# Designing a nanobody against a DUF6916 protein

The surface this nanobody covers is made mostly of beta strands, with loops and a little helix alongside, and it mixes small hydrophobic side chains with polar and charged ones. It belongs to a DUF6916 domain-containing protein from the Rhizobium/Agrobacterium group. All the structures and binding outcomes here come from computation, and none has been measured.

Target sequence: MIGLILDAAKFTPYIGDDFTLTAQETVINAVLAKVVEYPASTAPGAARTAFSLFLCVQHNAFPDIQSGDYAIEHRSLDKIGLAYIERILSPQPDVIRLEVAFN

Starting nanobody: QVQLQESGGGLVQPGGSLRLSCAASGFPFSEKWMYWVRQAPEKGLEWVSTINLDGDRTYYKDSVKGRFTVSRDNAKNTLYLQMNSLKPEDAAQYYCATLLLVNDELITYRGQGTQVTVSS

Folding the sequences together gives this model.
Amino acid sequence: MIGLILDAAKFTPYIGDDFTLTAQETVINAVLAKVVEYPASTAPGAARTAFSLFLCVQHNAFPDIQSGDYAIEHRSLDKIGLAYIERILSPQPDVIRLEVAFN
Amino acid sequence: QVQLQESGGGLVQPGGSLRLSCAASGFPFSEKWMYWVRQAPEKGLEWVSTINLDGDRTYYKDSVKGRFTVSRDNAKNTLYLQMNSLKPEDAAQYYCATLLLVNDELITYRGQGTQVTVSS
């Protein structure tokens, strides 16, 4: 299966879309806000440029969301399986920011 | 011009029922998860319920499970909240809401709300 390497370009068309994050019995709606590539942080010989997804969640709906491993889904993409999602600082008090790094 | 307009609130006795509606326009309603939130003077803004794009997954705050039902009609761009067995603690201003990315900024949109009052 040579096409299973995820890169930033797979996600760029879906900026602004709703994604589903699932951990055990917890299901969270998040909006893909940004896709950022890091060429300078990419390991030598890597199959793809390192990148991050920035996902945002309405605080009032999921106030206790924690960093951890989540399955990530979008209606137009194959399920990504477990990826580590980090809750990071948010400049907007009604929004929780999440980062998913792909190294 | 995103618009959300809630309706259907009113005065009911404990144990009564109400059905709230939320008319949506100005965004692709059928492509967005929708939320019900409420605000009472003592508790601030509180999440009540969430529904996915086509309505086959619904989620509820524990205190309303089994009493409230969220649904949507994507052909009418309308979100609903059926509230049964209402308690004094459910009295609040109820809002429908969604989170949109507009000009690279995340914005929570909600309407003006509809008042639910529960008293004997």

Residues are numbered sequentially along each chain, not by an antibody scheme. The starting nanobody meets the target with all three of its binding loops, CDR1, CDR2 and CDR3, and with its framework residue Trp47. Each mutant is made from the running best, initially this starting design, and compared with it.

Mutant 1. What happens with glutamine in place of Glu31, a CDR1 residue that forms a salt bridge with the target's Arg75? Prediction: The substitution is predicted to be tolerated, and the running best stays as it is. Gln31 makes a hydrogen bond to the same arginine. Glutamine has about the reach of glutamate without the charge, so the result suggests that the negative charge here adds little.

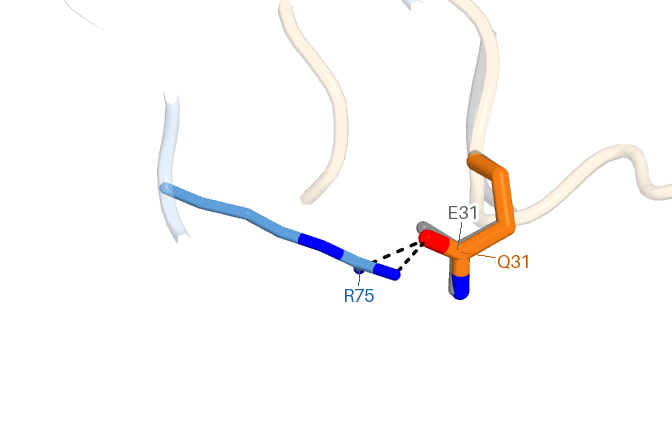
Glutamine in place of Glu31 near Arg75, with the old side chain in gray, the new one in orange and the target in blue. In every panel, a dashed line is a polar contact in that particular model; the text goes by what most predictions agree on, which may be fewer bonds.

Mutant 2. The binder's Thr50, in CDR2, only grazes the target's Ala61. What does leucine in place of Thr50 do? Prediction: Affinity is expected to stay about the same, and the substitution is not kept. Leu50 rests against the target's Phe62. An aliphatic side chain and an aromatic ring are compatible partners, but a new contact does not always bring a net gain.

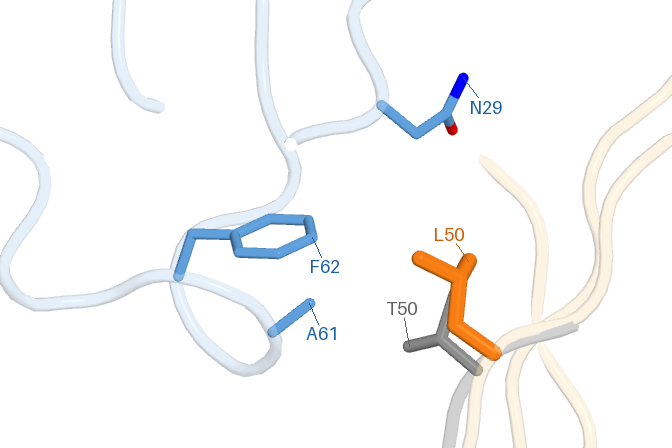
Leucine in place of Thr50, with the target's Asn29, Ala61 and Phe62.

Mutant 3. In CDR3, Leu101 lies against the target's Ile15, Gly16 and Ala33. How does aspartate in place of Leu101 fare? Prediction: It is predicted to be severely damaging and is discarded. No reliable bound arrangement emerges, so there are no new contacts to read. Those target residues offer no opposite charge, and a carboxylate among them would probably give up its water for little in return.

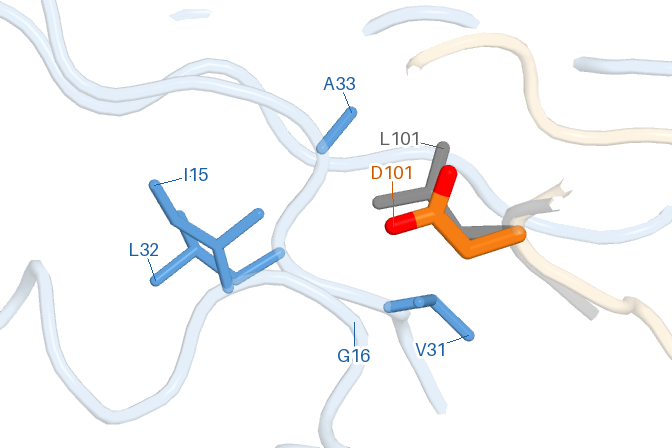
Aspartate in place of Leu101, with target residues including Ile15, Gly16 and Ala33.

Mutant 4. Trp33, in CDR1, makes a backbone hydrogen bond to the target's Asp18 and lies across Asp18, Thr20, Val27 and Asn29. What about arginine in place of Trp33? Prediction: This is expected to reduce affinity sharply, so tryptophan stays. The mutant cannot be placed on the target with confidence. Arginine is also large, but its flexible, charged side chain is probably a poor substitute for a broad ring covering the strands.

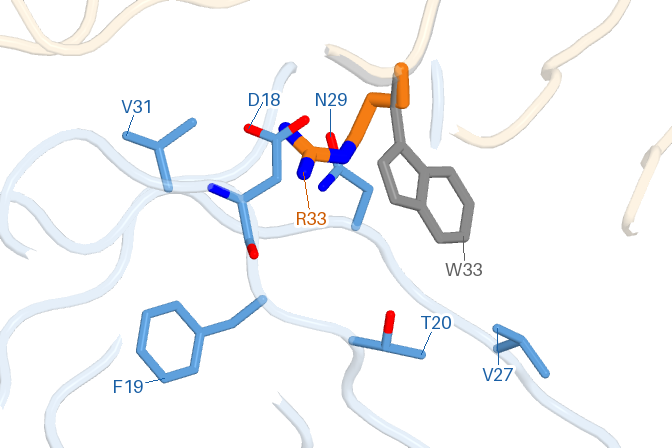
Arginine in place of Trp33, laid onto the earlier design's pose, near the target's Asp18, Thr20, Val27 and Asn29.

Mutant 5. What is the effect of phenylalanine in place of Leu101, the binder residue that meets the target's Ile15, Gly16 and Ala33? Prediction: The change is predicted to be highly damaging and is dropped, with the binding geometry left uncertain. Since both aspartate and a hydrophobic ring fare badly, this spot may require leucine's size and shape as well as its nonpolar character.

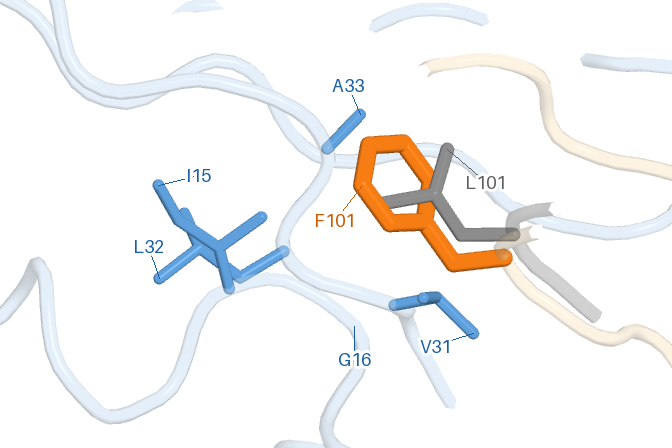
Phenylalanine in place of Leu101, beside the target's Ile15, Gly16, Val31, Leu32 and Ala33.

Mutant 6. Another CDR3 residue, Leu99, contacts the target's Val31, Cys56 and Val57. What follows from valine in place of Leu99? Prediction: Valine is predicted to be tolerated, though it is not carried forward. Val99 sits against the target's Gln58 instead. Elsewhere, the binder's Leu101 loses touch with target Ile15, and its Thr108 loses a hydrogen bond to target Asp94. The loop appears able to rearrange these contacts at little cost.

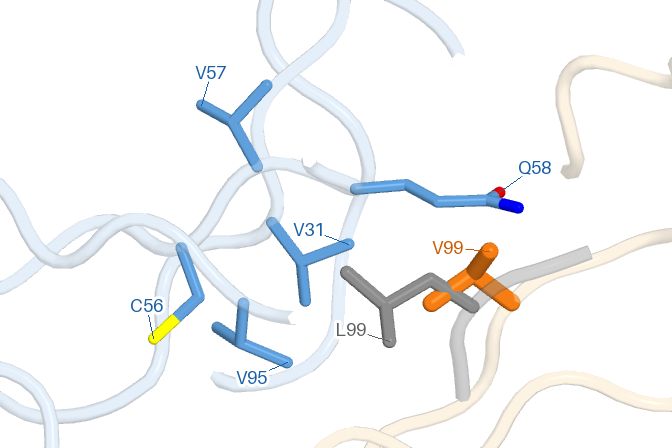
Valine in place of Leu99, with the target's Val31, Cys56, Val57, Gln58 and Val95.

Mutant 7. How does isoleucine in place of Leu99 compare, again replacing the binder's contact with target Val31, Cys56 and Val57? Prediction: It is expected to reduce affinity, and leucine remains. Ile99 leans on the target's Gln58, and the hydrogen bond from binder Thr108 to target Asp94 disappears. Valine shows both changes without a penalty, so the contacts do not explain the difference.

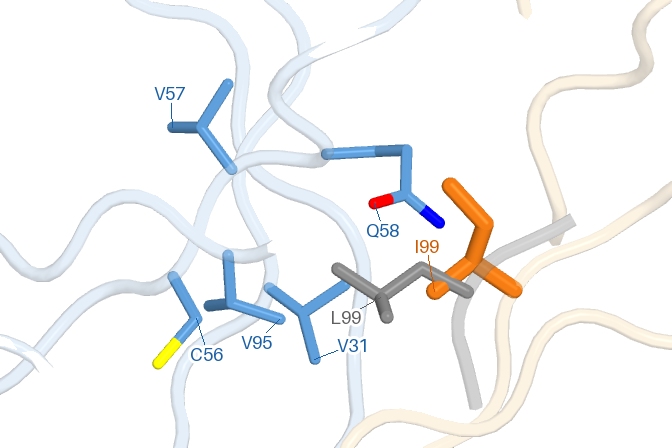
Isoleucine in place of Leu99, near the target's Val31, Cys56, Val57, Gln58 and Val95.

Mutant 8. And arginine in place of Leu99, where the binder's leucine meets the same target trio of Val31, Cys56 and Val57? Prediction: This mutant is predicted to be very damaging and is set aside. It yields no dependable model of the complex. A long, positively charged side chain is likely hard to accommodate among these largely nonpolar neighbours.

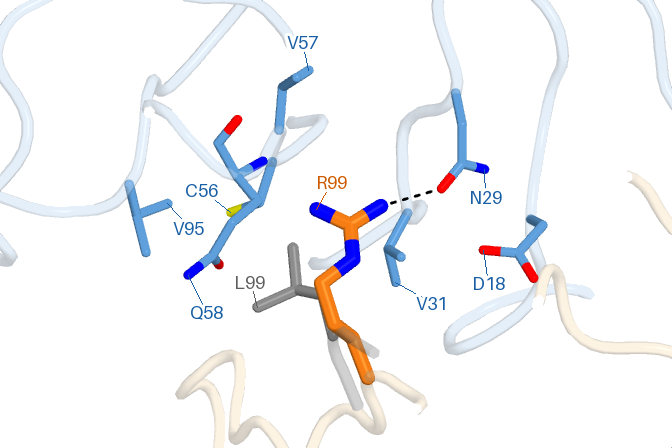
Arginine in place of Leu99, among target residues including Val31, Cys56, Val57 and Gln58.

Mutant 9. Lys32, in CDR1, lies against the target's Asp18 and forms a salt bridge with it. What does asparagine in place of Lys32 bring? Prediction: It is expected to reduce affinity greatly, so lysine is retained. Where the nanobody would sit becomes unclear. Asparagine is shorter and neutral, which suggests that lysine's reach, its charge or both matter at Asp18.

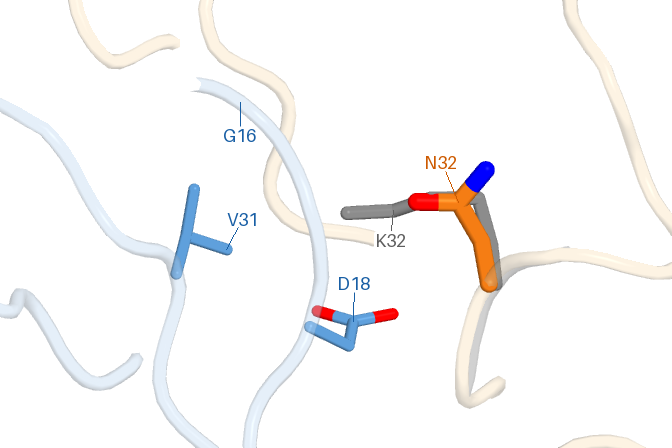
Asparagine in place of Lys32, with the target's Gly16, Asp18 and Val31.

Mutant 10. Glycine in place of Glu31 removes the binder side chain that pairs with the target's Arg75. What is the result? Prediction: The loss is predicted to be tolerated, leaving the running best unchanged. Gly31 just brushes target Asp18, while the binder's Arg57 gains a contact with target Val27. Together with the glutamine mutant, this implies that the Glu31 salt bridge is dispensable, in contrast to the one next door at Lys32.

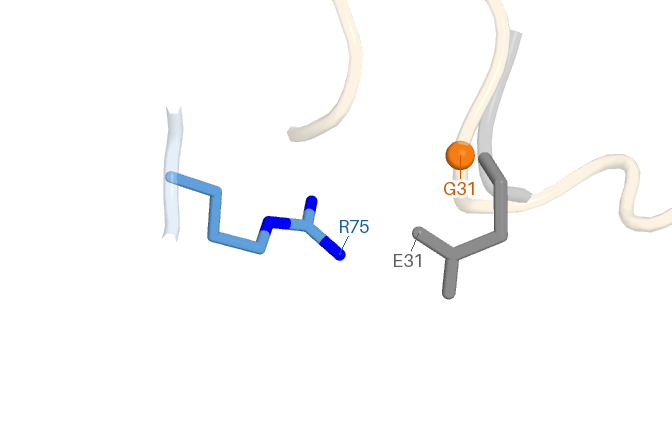
Glycine in place of Glu31, shown with the target's Arg75.

Mutant 11. Leu53, in CDR2, makes only glancing contact with the target's Asp18 and Arg75. What happens with tryptophan in place of Leu53? Prediction: The substitution is predicted to be strongly advantageous, and this mutant becomes the running best. Trp53 settles against the target's Asp18, Phe19, His74 and Arg75, its wide ring probably filling space that leucine leaves open. Other contacts shift too. The binder's Arg57 gains a salt bridge with target Glu73, and its Glu105 and Leu106 reach target Gln92 and Val57, respectively. Meanwhile its Leu99 lets go of target Val31 and Val57, and its Leu101 of target Ile15.

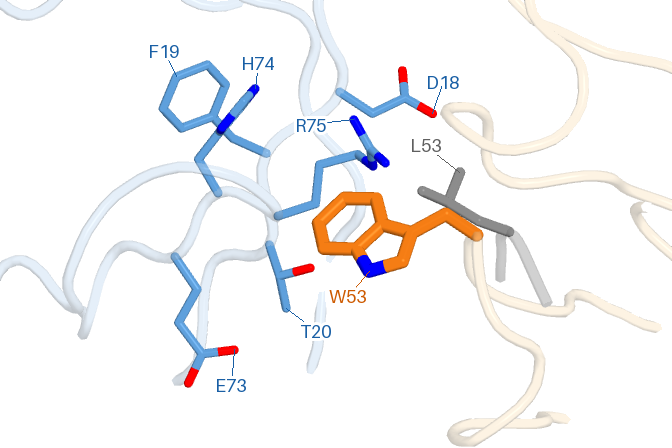
Tryptophan in place of Leu53, with target residues including Asp18, Phe19, His74 and Arg75.

Mutant 12. With Trp53 now in the binder, what about histidine in place of Lys32, the salt-bridge partner of the target's Asp18? Prediction: Histidine is predicted to be severely damaging and is not adopted. His32 still touches Asp18 and hydrogen bonds to it, but the salt bridge is gone. The binder's Leu99 and Thr108 recover starting contacts, while its Trp53, Glu105 and Leu106 lose target His74, Gln92 and Val57, respectively. Like asparagine, histidine is shorter than lysine and mostly uncharged, so a hydrogen bond seems insufficient to replace the charge pair.

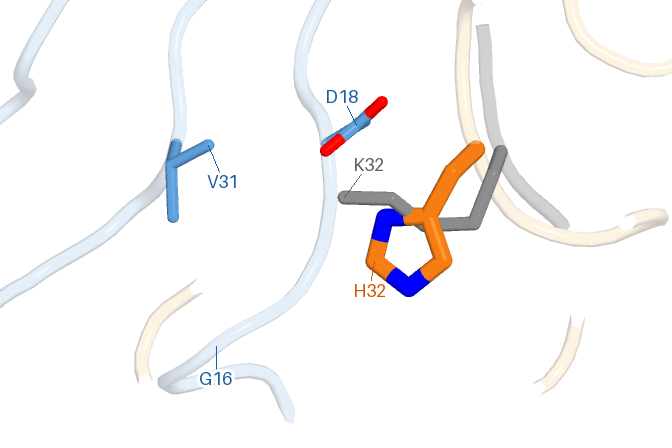
Histidine in place of Lys32, beside the target's Gly16, Asp18 and Val31.

Mutant 13. In the running best, Arg57 of CDR2 forms a salt bridge with the target's Glu73. How does tyrosine in place of Arg57 fare? Prediction: It is expected to enhance affinity, and it joins Trp53 in the new running best. Tyr57 gives up the salt bridge and rests on the target's Val27. Covering that hydrophobic side chain with a ring may be worth more than a flexible charge pair that competes with water.

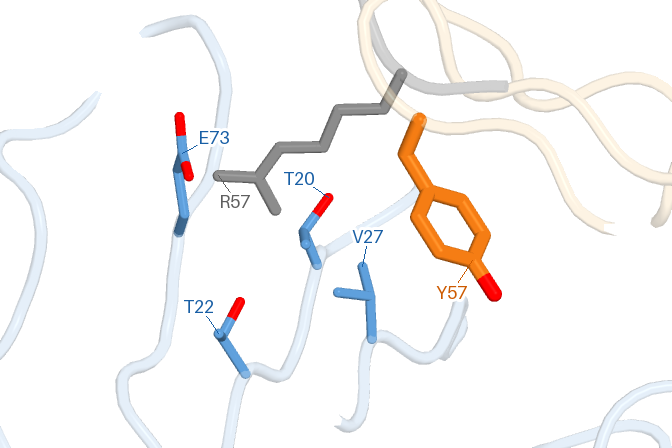
Tyrosine in place of Arg57, with the target's Thr20, Thr22, Val27 and Glu73.

Mutant 14. Ser30, in CDR1, scarcely reaches the target's Arg75. What does threonine in place of Ser30 do? Prediction: Expected affinity is essentially unchanged, and serine stays. Thr30 has the same marginal contact with Arg75, so its extra methyl group apparently finds nothing useful to cover.

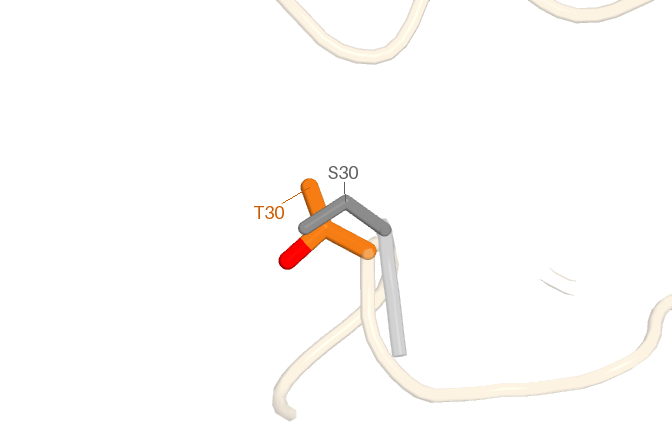
Threonine in place of Ser30, with no target residue close enough to be drawn.

Mutant 15. The binder's Leu99 now lies against the target's Gln58. What comes of threonine in place of Leu99? Prediction: Threonine is predicted to be tolerated but does not displace the running best. Thr99 only skims the target's Asn29, Val31 and Gln58. As with valine, a smaller side chain seems acceptable, suggesting that this position supplies little grip even though some replacements disturb it.

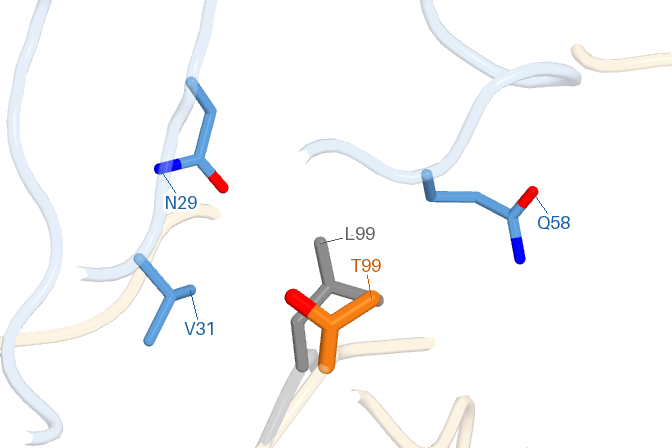
Threonine in place of Leu99, near the target's Asn29, Val31 and Gln58.

Mutant 16. Pro28, in CDR1, has no consistent contact with the target. What is the effect of threonine in place of Pro28? Prediction: The change is predicted to be tolerated and is not kept. Thr28 likewise makes no lasting contact, and the loop does not appear to depend on proline's rigidity.

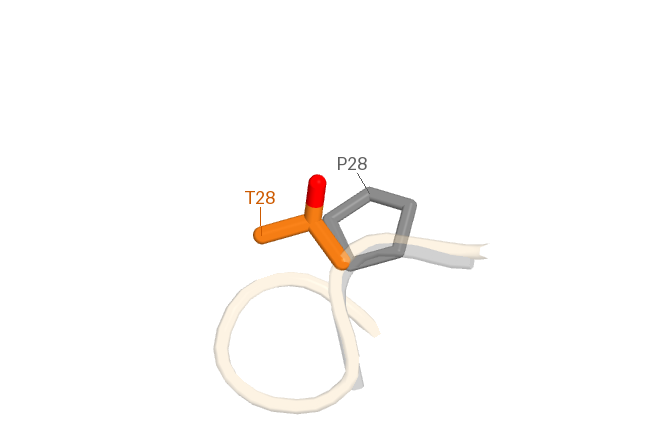
Threonine in place of Pro28, with no target residue near enough to show.

The best design overall is mutant 13, with tryptophan in place of Leu53 and tyrosine in place of Arg57. Together these substitutions are expected to enhance affinity greatly over the start, and the interface is modelled with confidence.

Final nanobody: QVQLQESGGGLVQPGGSLRLSCAASGFPFSEKWMYWVRQAPEKGLEWVSTINWDGDYTYYKDSVKGRFTVSRDNAKNTLYLQMNSLKPEDAAQYYCATLLLVNDELITYRGQGTQVTVSS

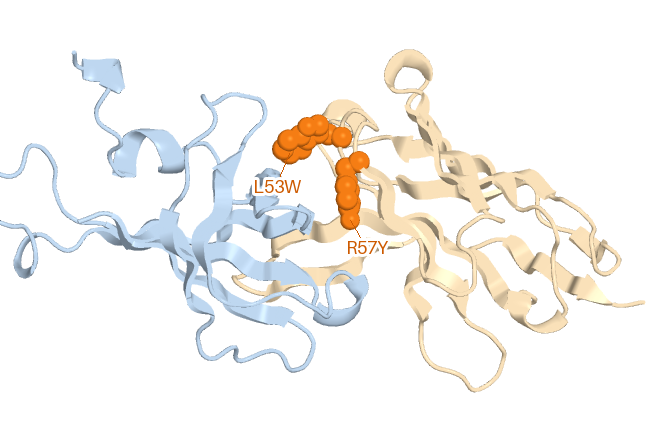
The whole final complex, with the target in pale blue, the binder in pale orange and the substituted Trp53 and Tyr57 side chains as orange spheres.

For this target, the predictions favor aromatic side chains spread over the strands and the adjoining loop. The binder's Trp33 covers target Asp18, Thr20, Val27 to Asn29, and Phe62. Its Trp53 extends that cover to target Phe19, His74 and Arg75, and its Tyr57 lies on target Val27. They also favor lysine at binder position 32, paired with target Asp18, and leucine at position 101, against target Gly16 and Ala33.

The rest of the modelled interface includes the binder's Tyr35 and Trp47 around target Ala61, its Leu106 on the patch around target Val31, Val57 and Val95, and its Asp104 paired with target Arg97. These positions are never varied, so their preferences remain open. Binder positions 28, 30, 31 and 50 accept the substitutions tried without gain, and position 99 accepts valine or threonine.

The choices to avoid in the binder are arginine at 33 or 99, isoleucine at 99, aspartate or phenylalanine at 101, and shorter, neutral side chains at 32. The predictions favor keeping Lys32, Trp33 and Leu101 intact while giving CDR2 aromatic rings that reach the target surface.